# Editing a nanobody against bacterial PhnB

The nanobody covered a patch of the bacterial protein PhnB where an acidic, proline-rich loop and short helices lie beside strands bearing aromatic and other hydrophobic side chains. All structures and binding outcomes described here were predicted by computation, and none was measured.

Target sequence: MKIEPYLFFDGQAEEAMAFYEKALGAQREAAMRYADCPEPIPAEYMPPGGPQKILHGSLLIQGQRLMLSDGVPLESGGFRGFSLALQYDTEEQARAAFEHLSAEGRIIMPLGPTFFSPCYGMLFDRFGVQWMVMLAAESPPQA

Starting nanobody: EVQLVESGGGLVQAGGSLRLSCVASGITVETALMAWYRQPPGNERDWVATIVVLKMFYADSVKGRFTVSRDNAKNTLYLQMNSLEPEDTATYYCIDRKSDIWGQGTLVTVSS

Predicted complex (target, then binder):
């Protein structure tokens, strides 16, 4: 069993994929477009910006899957009520990810020590996706 | 090579239900862009539904009555058909859109 995030954008999915490739070292696993479907998909399912938008996209981030697409009519109002948590093995990795993700976004809590964690930060990225970036609580012993 | 084999068709009374199966080889159903079509007797093939990963699209004529699903472990695509009507009588086909390979079809007959 897996729980994997699926993010719905209003036409910015491909731009977001490119951003996460750069910011997080994500690898593009899939990028299918509405134009790849010859079926007469009803207009209510179509995203703003036409058939070249992302029908389904998938990224691998250090073996973890992040899925995304444009155009789900029931998914309006942006990203709300969740955060994606990144747990890194080193403070240097966490800092790099935090700095890259926060570009043109909004920092909620600067990355640094808190009363409950030695390295923790929160931000909205430029697409409005909320992230928590932290040092993992304990690294497993090196086998 | 891609192969698709439909099954589960048969005779059913109006208001009844059937589940069609499309067993695939040569592709991974979990990530494939796949669709169901149907061909009523003496007519052209009509689009029924499309699935890619977690997104599903349905023709207006079947929306609310038909549901596409899959079993990734069995590499099988399903079409659950509820509230069947005589107008649903057709040979049903699955297709993999990347390869444009169709299955052989399975006949559904809905009697009044």
């Amino acid at each position: 069993m897996k729980i994997e995030p699926y993010l719905f954008f209003d036409g910015q999915a491909e731009e977001a994929m490119a951003f996460y490739e750069k910011a997080l070292g994500a690898q593009r696993e899939a990028a299918m477009r509405y134009a790849d479907c010859p079926e007469p998909i009803p207009a209510e399912y179509m995203p703003p910006g036409g058939p070249q938008k992302i029908l389904h996209g998938s990224l691998l981030i250090q073996g973890q899957r992040l899925m995304l697409s444009d155009g789900v009519p029931l998914e309006s109002g942006g990203f709300r009520g969740f955060s994606l948590a990144l747990q890194y093995d080193t403070e240097e990795q966490a800092r790099a990810a935090f700095e890259h993700l926060s570009a043109e976004g909004r920092i909620i809590m600067p990355l640094g020590p808190t009363f409950f964690s030695p390295c923790y930060g929160m931000l909205f990225d430029r697409f409005g996706v909320q992230w928590m970036v932290m040092l993992a609580a304990e690294s497993p012993p090196q086998a | 090579e891609v192969q698709l084999v439909e099954s589960g068709g048969g005779l059913v009374q109006a208001g009844g239900s059937l589940r069609l199966s499309c067993v695939a080889s040569g592709i991974t159903v979990e990530t494939a862009l796949m669709a169901w079509y149907r061909q009523p007797p003496g007519n052209e093939r009509d689009w029924v539904a499309t699935i890619v990963v977690l997104k599903m699209f349905y023709a207006d004529s079947v929306k609310g009555r038909f549901t596409v699903s899959r079993d990734n472990a069995k590499n099988t695509l399903y079409l659950q058909m509820n509230s069947l009507e005589p107008e649903d009588t057709a040979t049903y086909y699955c297709i993999d859109r990347k390869s444009d390979i169709w299955g052989q079809g399975t006949l559904v007959t809905v009697s009044s």

Numbering runs sequentially along each chain, without an antibody scheme. Initially, the binder's CDR2 lay against the strands, while its framework residues Y37 and W47 and its CDR3 residue R97 gathered around E39 in the target's loop.

## Step 1: I to W at position 95

Binder I95, in CDR3, had no stable contact with the target. Predicted binding with tryptophan worsened. The ring reached target P38, but binder Y37 lost its hydrogen bond to E39 and binder W47 left P40 and I41, suggesting that the bulk displaced the loop. The starting design was kept.

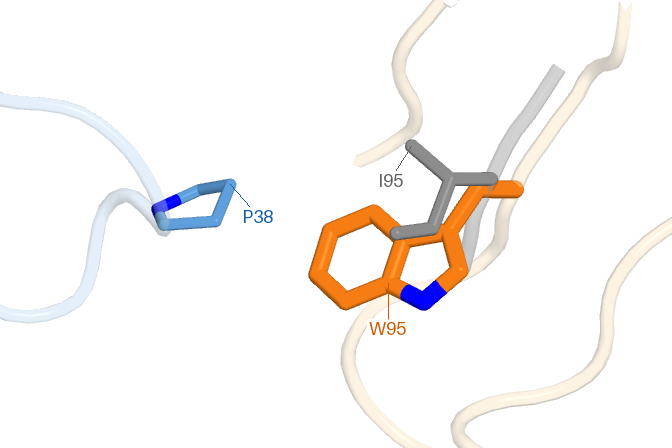
I to W at position 95 beside target P38, with the old side chain gray, the new one orange and the target blue. Here and below, any dashes link polar atoms that lie close in one sampled model; a bond that most other predictions lack is treated as absent in the text.

## Step 2: L to I at position 33, L to V at 54, R to L at 97

Binder L33 (CDR1) touched target D36 and C37, and binder L54 (CDR2) touched Y6. Binder R97 rested on P38 and formed a salt bridge with E39. With these edits, predicted binding went down. Binder I33 moved to target M32, V54 kept Y6, and L97 kept only P38. Leucine cannot pair with a carboxylate, which may have contributed.

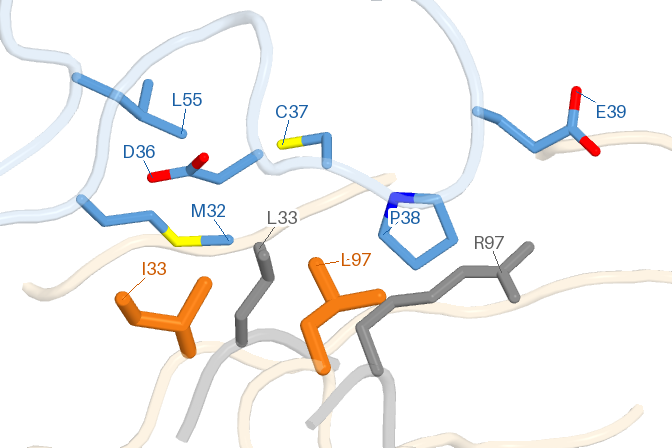
L to I at position 33 and R to L at 97, with target M32, D36, C37, P38 and E39.

## Step 3: A to V at position 35, T to A at 50, R to V at 97

Binder A35 (CDR1) and T50 (CDR2) grazed target E39, the partner of R97, and T50 also brushed C37. Modelled binding after these edits deteriorated sharply. No reliable complex emerged, so no single edit could be blamed.

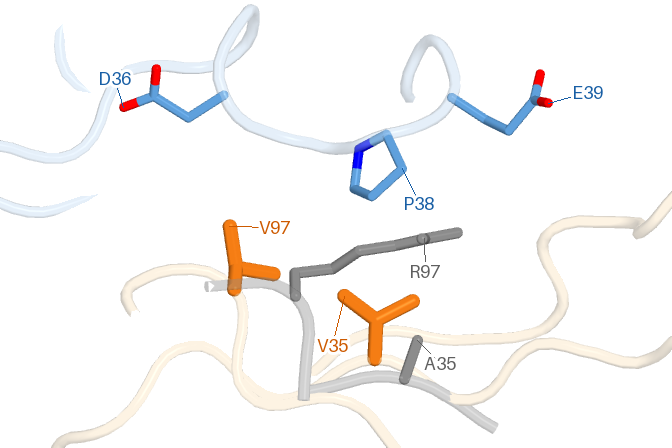
R to V at position 97 and A to V at 35, with target D36, P38 and E39.

## Step 4: A to W at position 35

The methyl group of binder A35 only just reached target E39. Predicted binding with tryptophan worsened greatly. There was no dependable pose to inspect, but the large ring probably took space the loop needed.

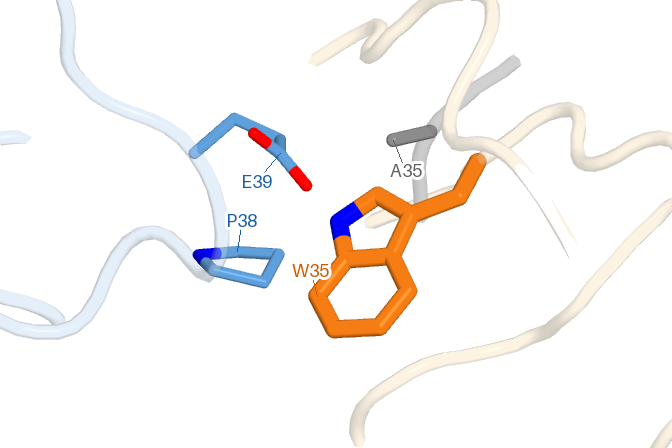
A to W at position 35, with target P38 and E39.

## Step 5: L to I at position 33

Binder L33 lay against target D36 and C37. With isoleucine, computed binding stayed about where it was. The new residue traded D36 for M32, and binder V52 lost target H56. An equally sized hydrophobic group seemed to rearrange the packing without net gain, and the edit was not kept.

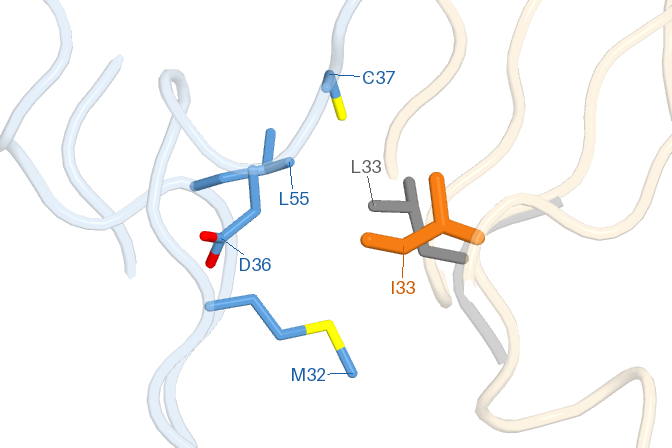
L to I at position 33, with target M32, D36, C37 and L55.

## Step 6: R to L at position 97

Binder R97 offered its aliphatic stem to target P38 and its charge to E39. Predicted binding after this edit deteriorated severely, leaving no trustworthy pose. A greasy group beside the glutamate was a likely cause. The fall exceeded that in step 2, so the accompanying edits there apparently cushioned it.

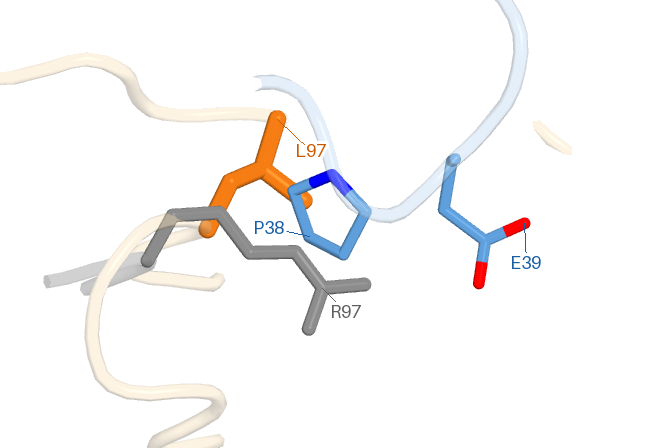
R to L at position 97, with target P38 and E39.

## Step 7: Y to T at position 58

Binder Y58, in CDR2, skimmed target P42 and Y45. Modelled binding with threonine held. T58 still brushed P42, suggesting that the ring had contributed little. The starting design remained the best design so far.

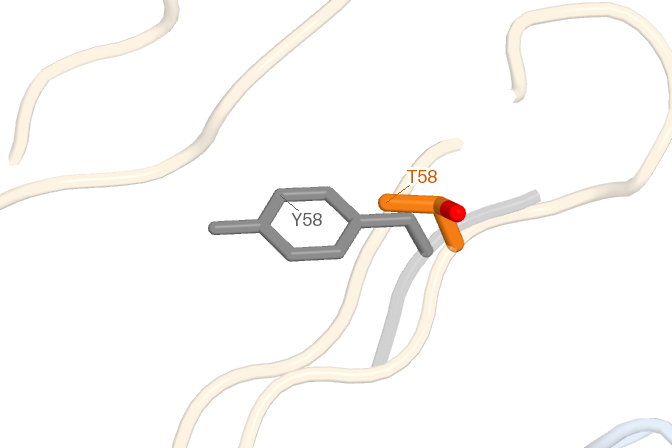
Y to T at position 58, with no target residue near enough to draw.

## Step 8: F to S at position 57

Binder F57, in CDR2, nestled among target I41, Y45 and L55. With serine, predicted binding went down. S57 touched only P42, binder W47 lost I41 and P42, and binder K63 lost its salt bridge to E44. A new salt bridge from binder E30 to target K2 also brought E30 near the like-charged E4. Serine was probably too small and polar for the hydrophobic cluster.

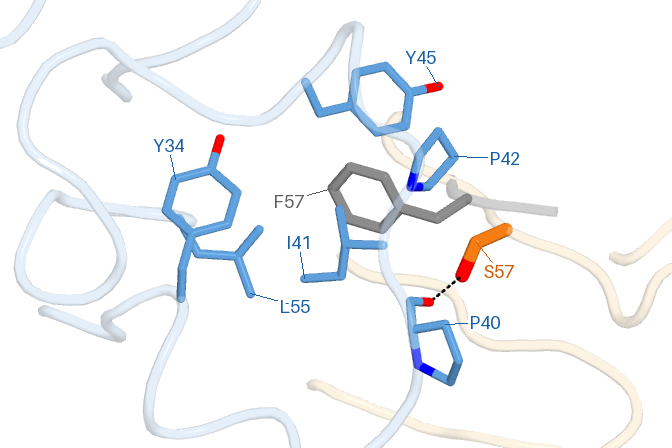
F to S at position 57, with target I41, P42, Y45 and L55.

## Step 9: T to E at position 50, V to F at 52, R to K at 97

Binder T50 lay near target C37 and E39, binder V52 touched M32, L55 and H56, and R97 paired with E39. Computed binding after these edits deteriorated steeply, and no convincing pose formed. Repulsion between E50 and E39 or crowding by F52 was plausible, though neither was tested alone.

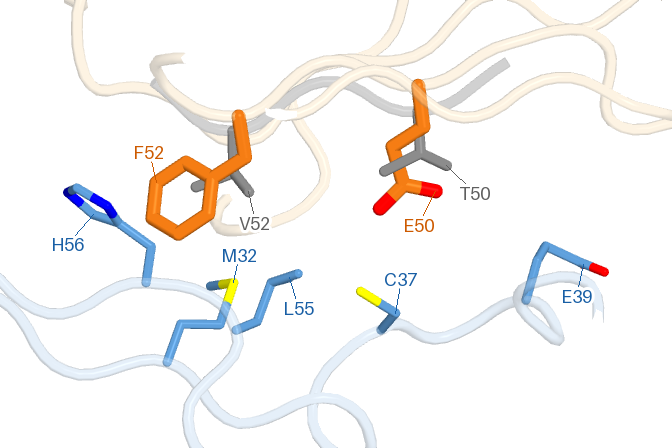
V to F at position 52 and T to E at 50, with target M32, C37, E39, L55 and H56.

## Step 10: R to Y at position 97

Binder R97 engaged target P38 and E39. Predicted binding with tyrosine worsened. The ring lay on C37 and P38 with no salt bridge, binder Y37 lost its hydrogen bond to E39, and binder W47 lost P40 and I41. As in step 1, an aromatic group in CDR3 seemed to disturb the framework's grip.

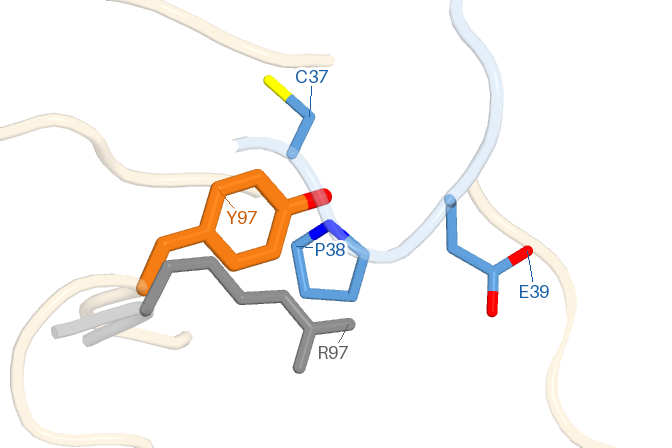
R to Y at position 97, with target C37, P38 and E39.

## Step 11: L to F at position 33, L to V at 54, R to N at 97

In the still unchanged binder, L33 touched target D36 and C37, L54 touched Y6, and R97 met P38 and E39. With these edits, predicted binding went up, making this the best design so far.

Binder F33 spanned target M32, C37 and P38, V54 touched Y6 and F8, and N97 kept P38 while hydrogen-bonding to E39. New hydrogen bonds also joined binder T50 to E39 and the backbone of binder Y58 to Y45. Broader packing and a compact polar neighbour for E39 may both have helped, but the credit could not be divided.

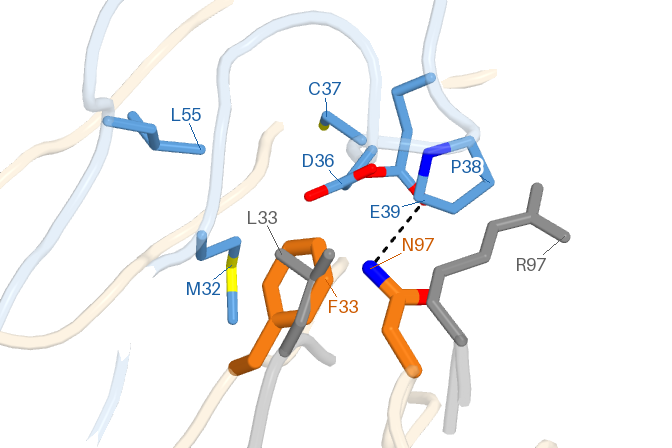
L to F at position 33 and R to N at 97, with target M32, D36, C37, P38 and E39.

## Step 12: A to K at position 35, T to K at 50, V to H at 53

In that new design, binder A35 grazed target E39, T50 hydrogen-bonded to it, and V53 in CDR2 touched target H56. Modelled binding after these edits deteriorated greatly. Both lysines formed salt bridges with E39, and H53 touched target Y6, H56 and M67. However, binder F33 lost P38 and W47 lost P40 and I41. The longer side chains may have crowded the loop despite their complementary charge.

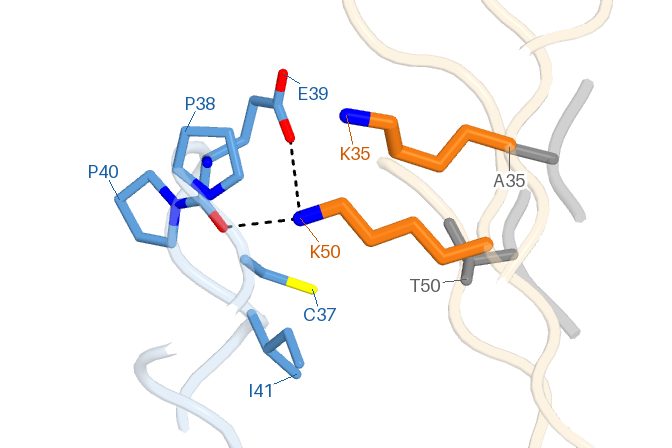
T to K at position 50 and A to K at 35, with target C37 through I41.

## Step 13: F to L at position 33, M to I at 56, N to K at 97

Binder F33 covered target M32, C37 and P38, M56 in CDR2 skimmed Y45, and N97 hydrogen-bonded to E39. Predicted binding with these edits worsened. L33 kept only C37, and I56 made no lasting contact. K97 formed a salt bridge with E39, but binder Y37 and Y58 lost their hydrogen bonds to the target. Together, the losses apparently outweighed the charge pair.

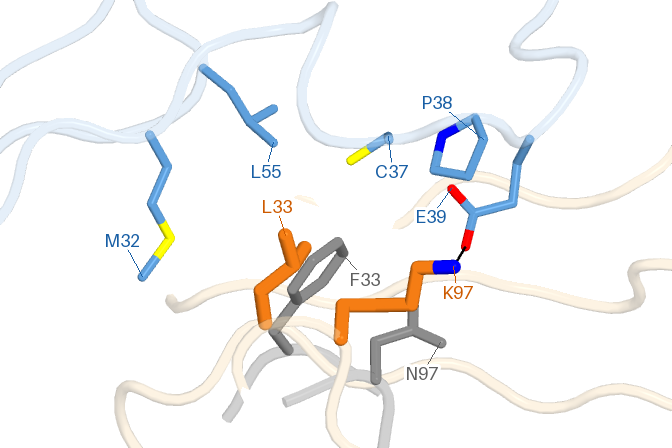
F to L at position 33 and N to K at 97, with target M32, C37, P38 and E39.

## Step 14: V to P at position 53

Binder V53 rested against target H56. With proline, computed binding went far down, and no credible pose remained. Proline restricts the backbone and lacks an amide hydrogen, so it may have distorted CDR2.

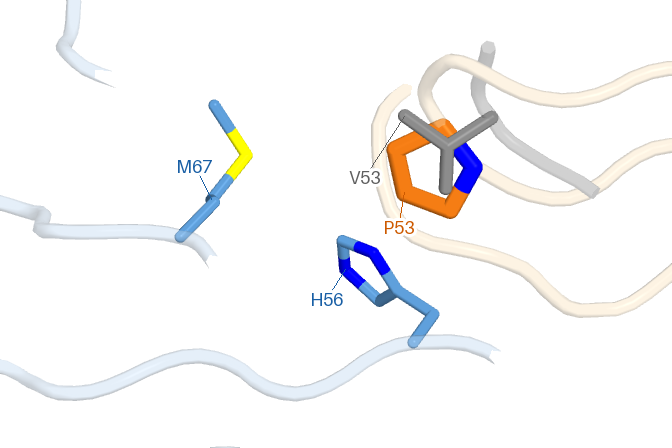
V to P at position 53, with target H56 and M67.

## Step 15: N to G at position 97

Binder N97, retained from step 11, touched target P38 and hydrogen-bonded to E39. Predicted binding after this edit improved, and glycine was kept. G97 scarcely reached either residue, but binder F33 gained target D36, A35 settled against E39, and K55 against L55. Binder T50 lost its hydrogen bond to E39, and W47 lost I41. Removing the side chain may have let the loop seat better, although the contacts alone did not settle this.

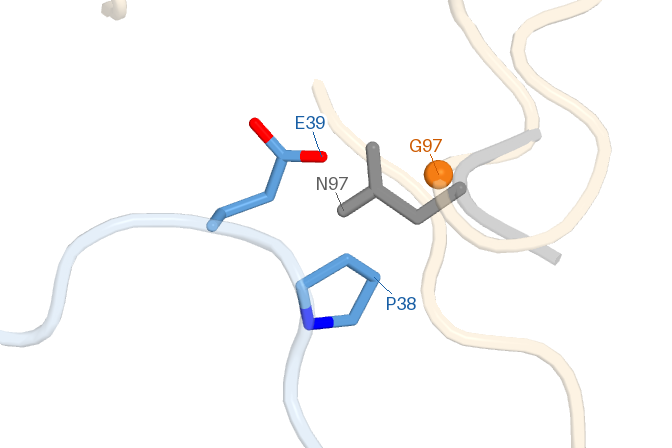
N to G at position 97, with the old binder laid onto the new pose beside target P38 and E39.

## The resulting design

The best design overall came from step 15 and carried L to F at position 33, L to V at 54 and R to G at 97. It was predicted to bind better than the start, with moderate confidence in its interface.

Final nanobody: EVQLVESGGGLVQAGGSLRLSCVASGITVETAFMAWYRQPPGNERDWVATIVVVKMFYADSVKGRFTVSRDNAKNTLYLQMNSLEPEDTATYYCIDGKSDIWGQGTLVTVSS

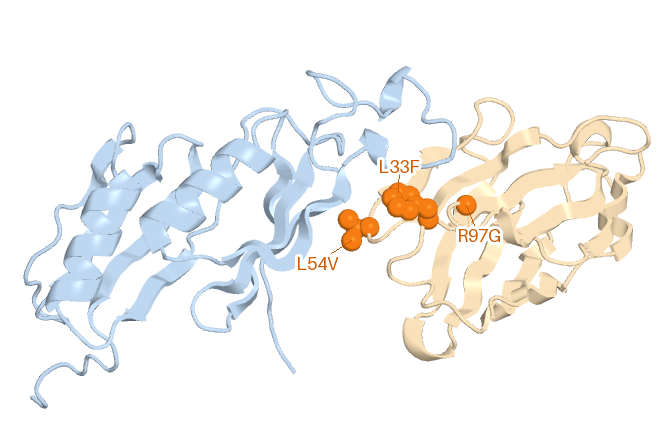
The whole final complex, with the target pale blue, the binder pale orange and side chains that differ from the start as orange spheres.

## What PhnB wants from a binder

The predictions favored an aromatic residue at binder position 57 against target Y34, I41, Y45 and L55. The best designs also had phenylalanine at 33 and valine at 54, though neither edit was isolated. Binder V52 and V53 supplied compact hydrophobic contacts on the strands. Several unedited binder residues also carried the interface: Y37 hydrogen-bonded to target E39, W47 lay along the loop, K55 hydrogen-bonded to Y34 and S69, and K63 paired with E44.

Around target E39, the predictions favored room over added positive charge, with alanine at binder position 35, threonine at 50 and glycine at 97. They disfavored tryptophan at 35 or 95, leucine or tyrosine at 97, serine at 57 and proline at 53.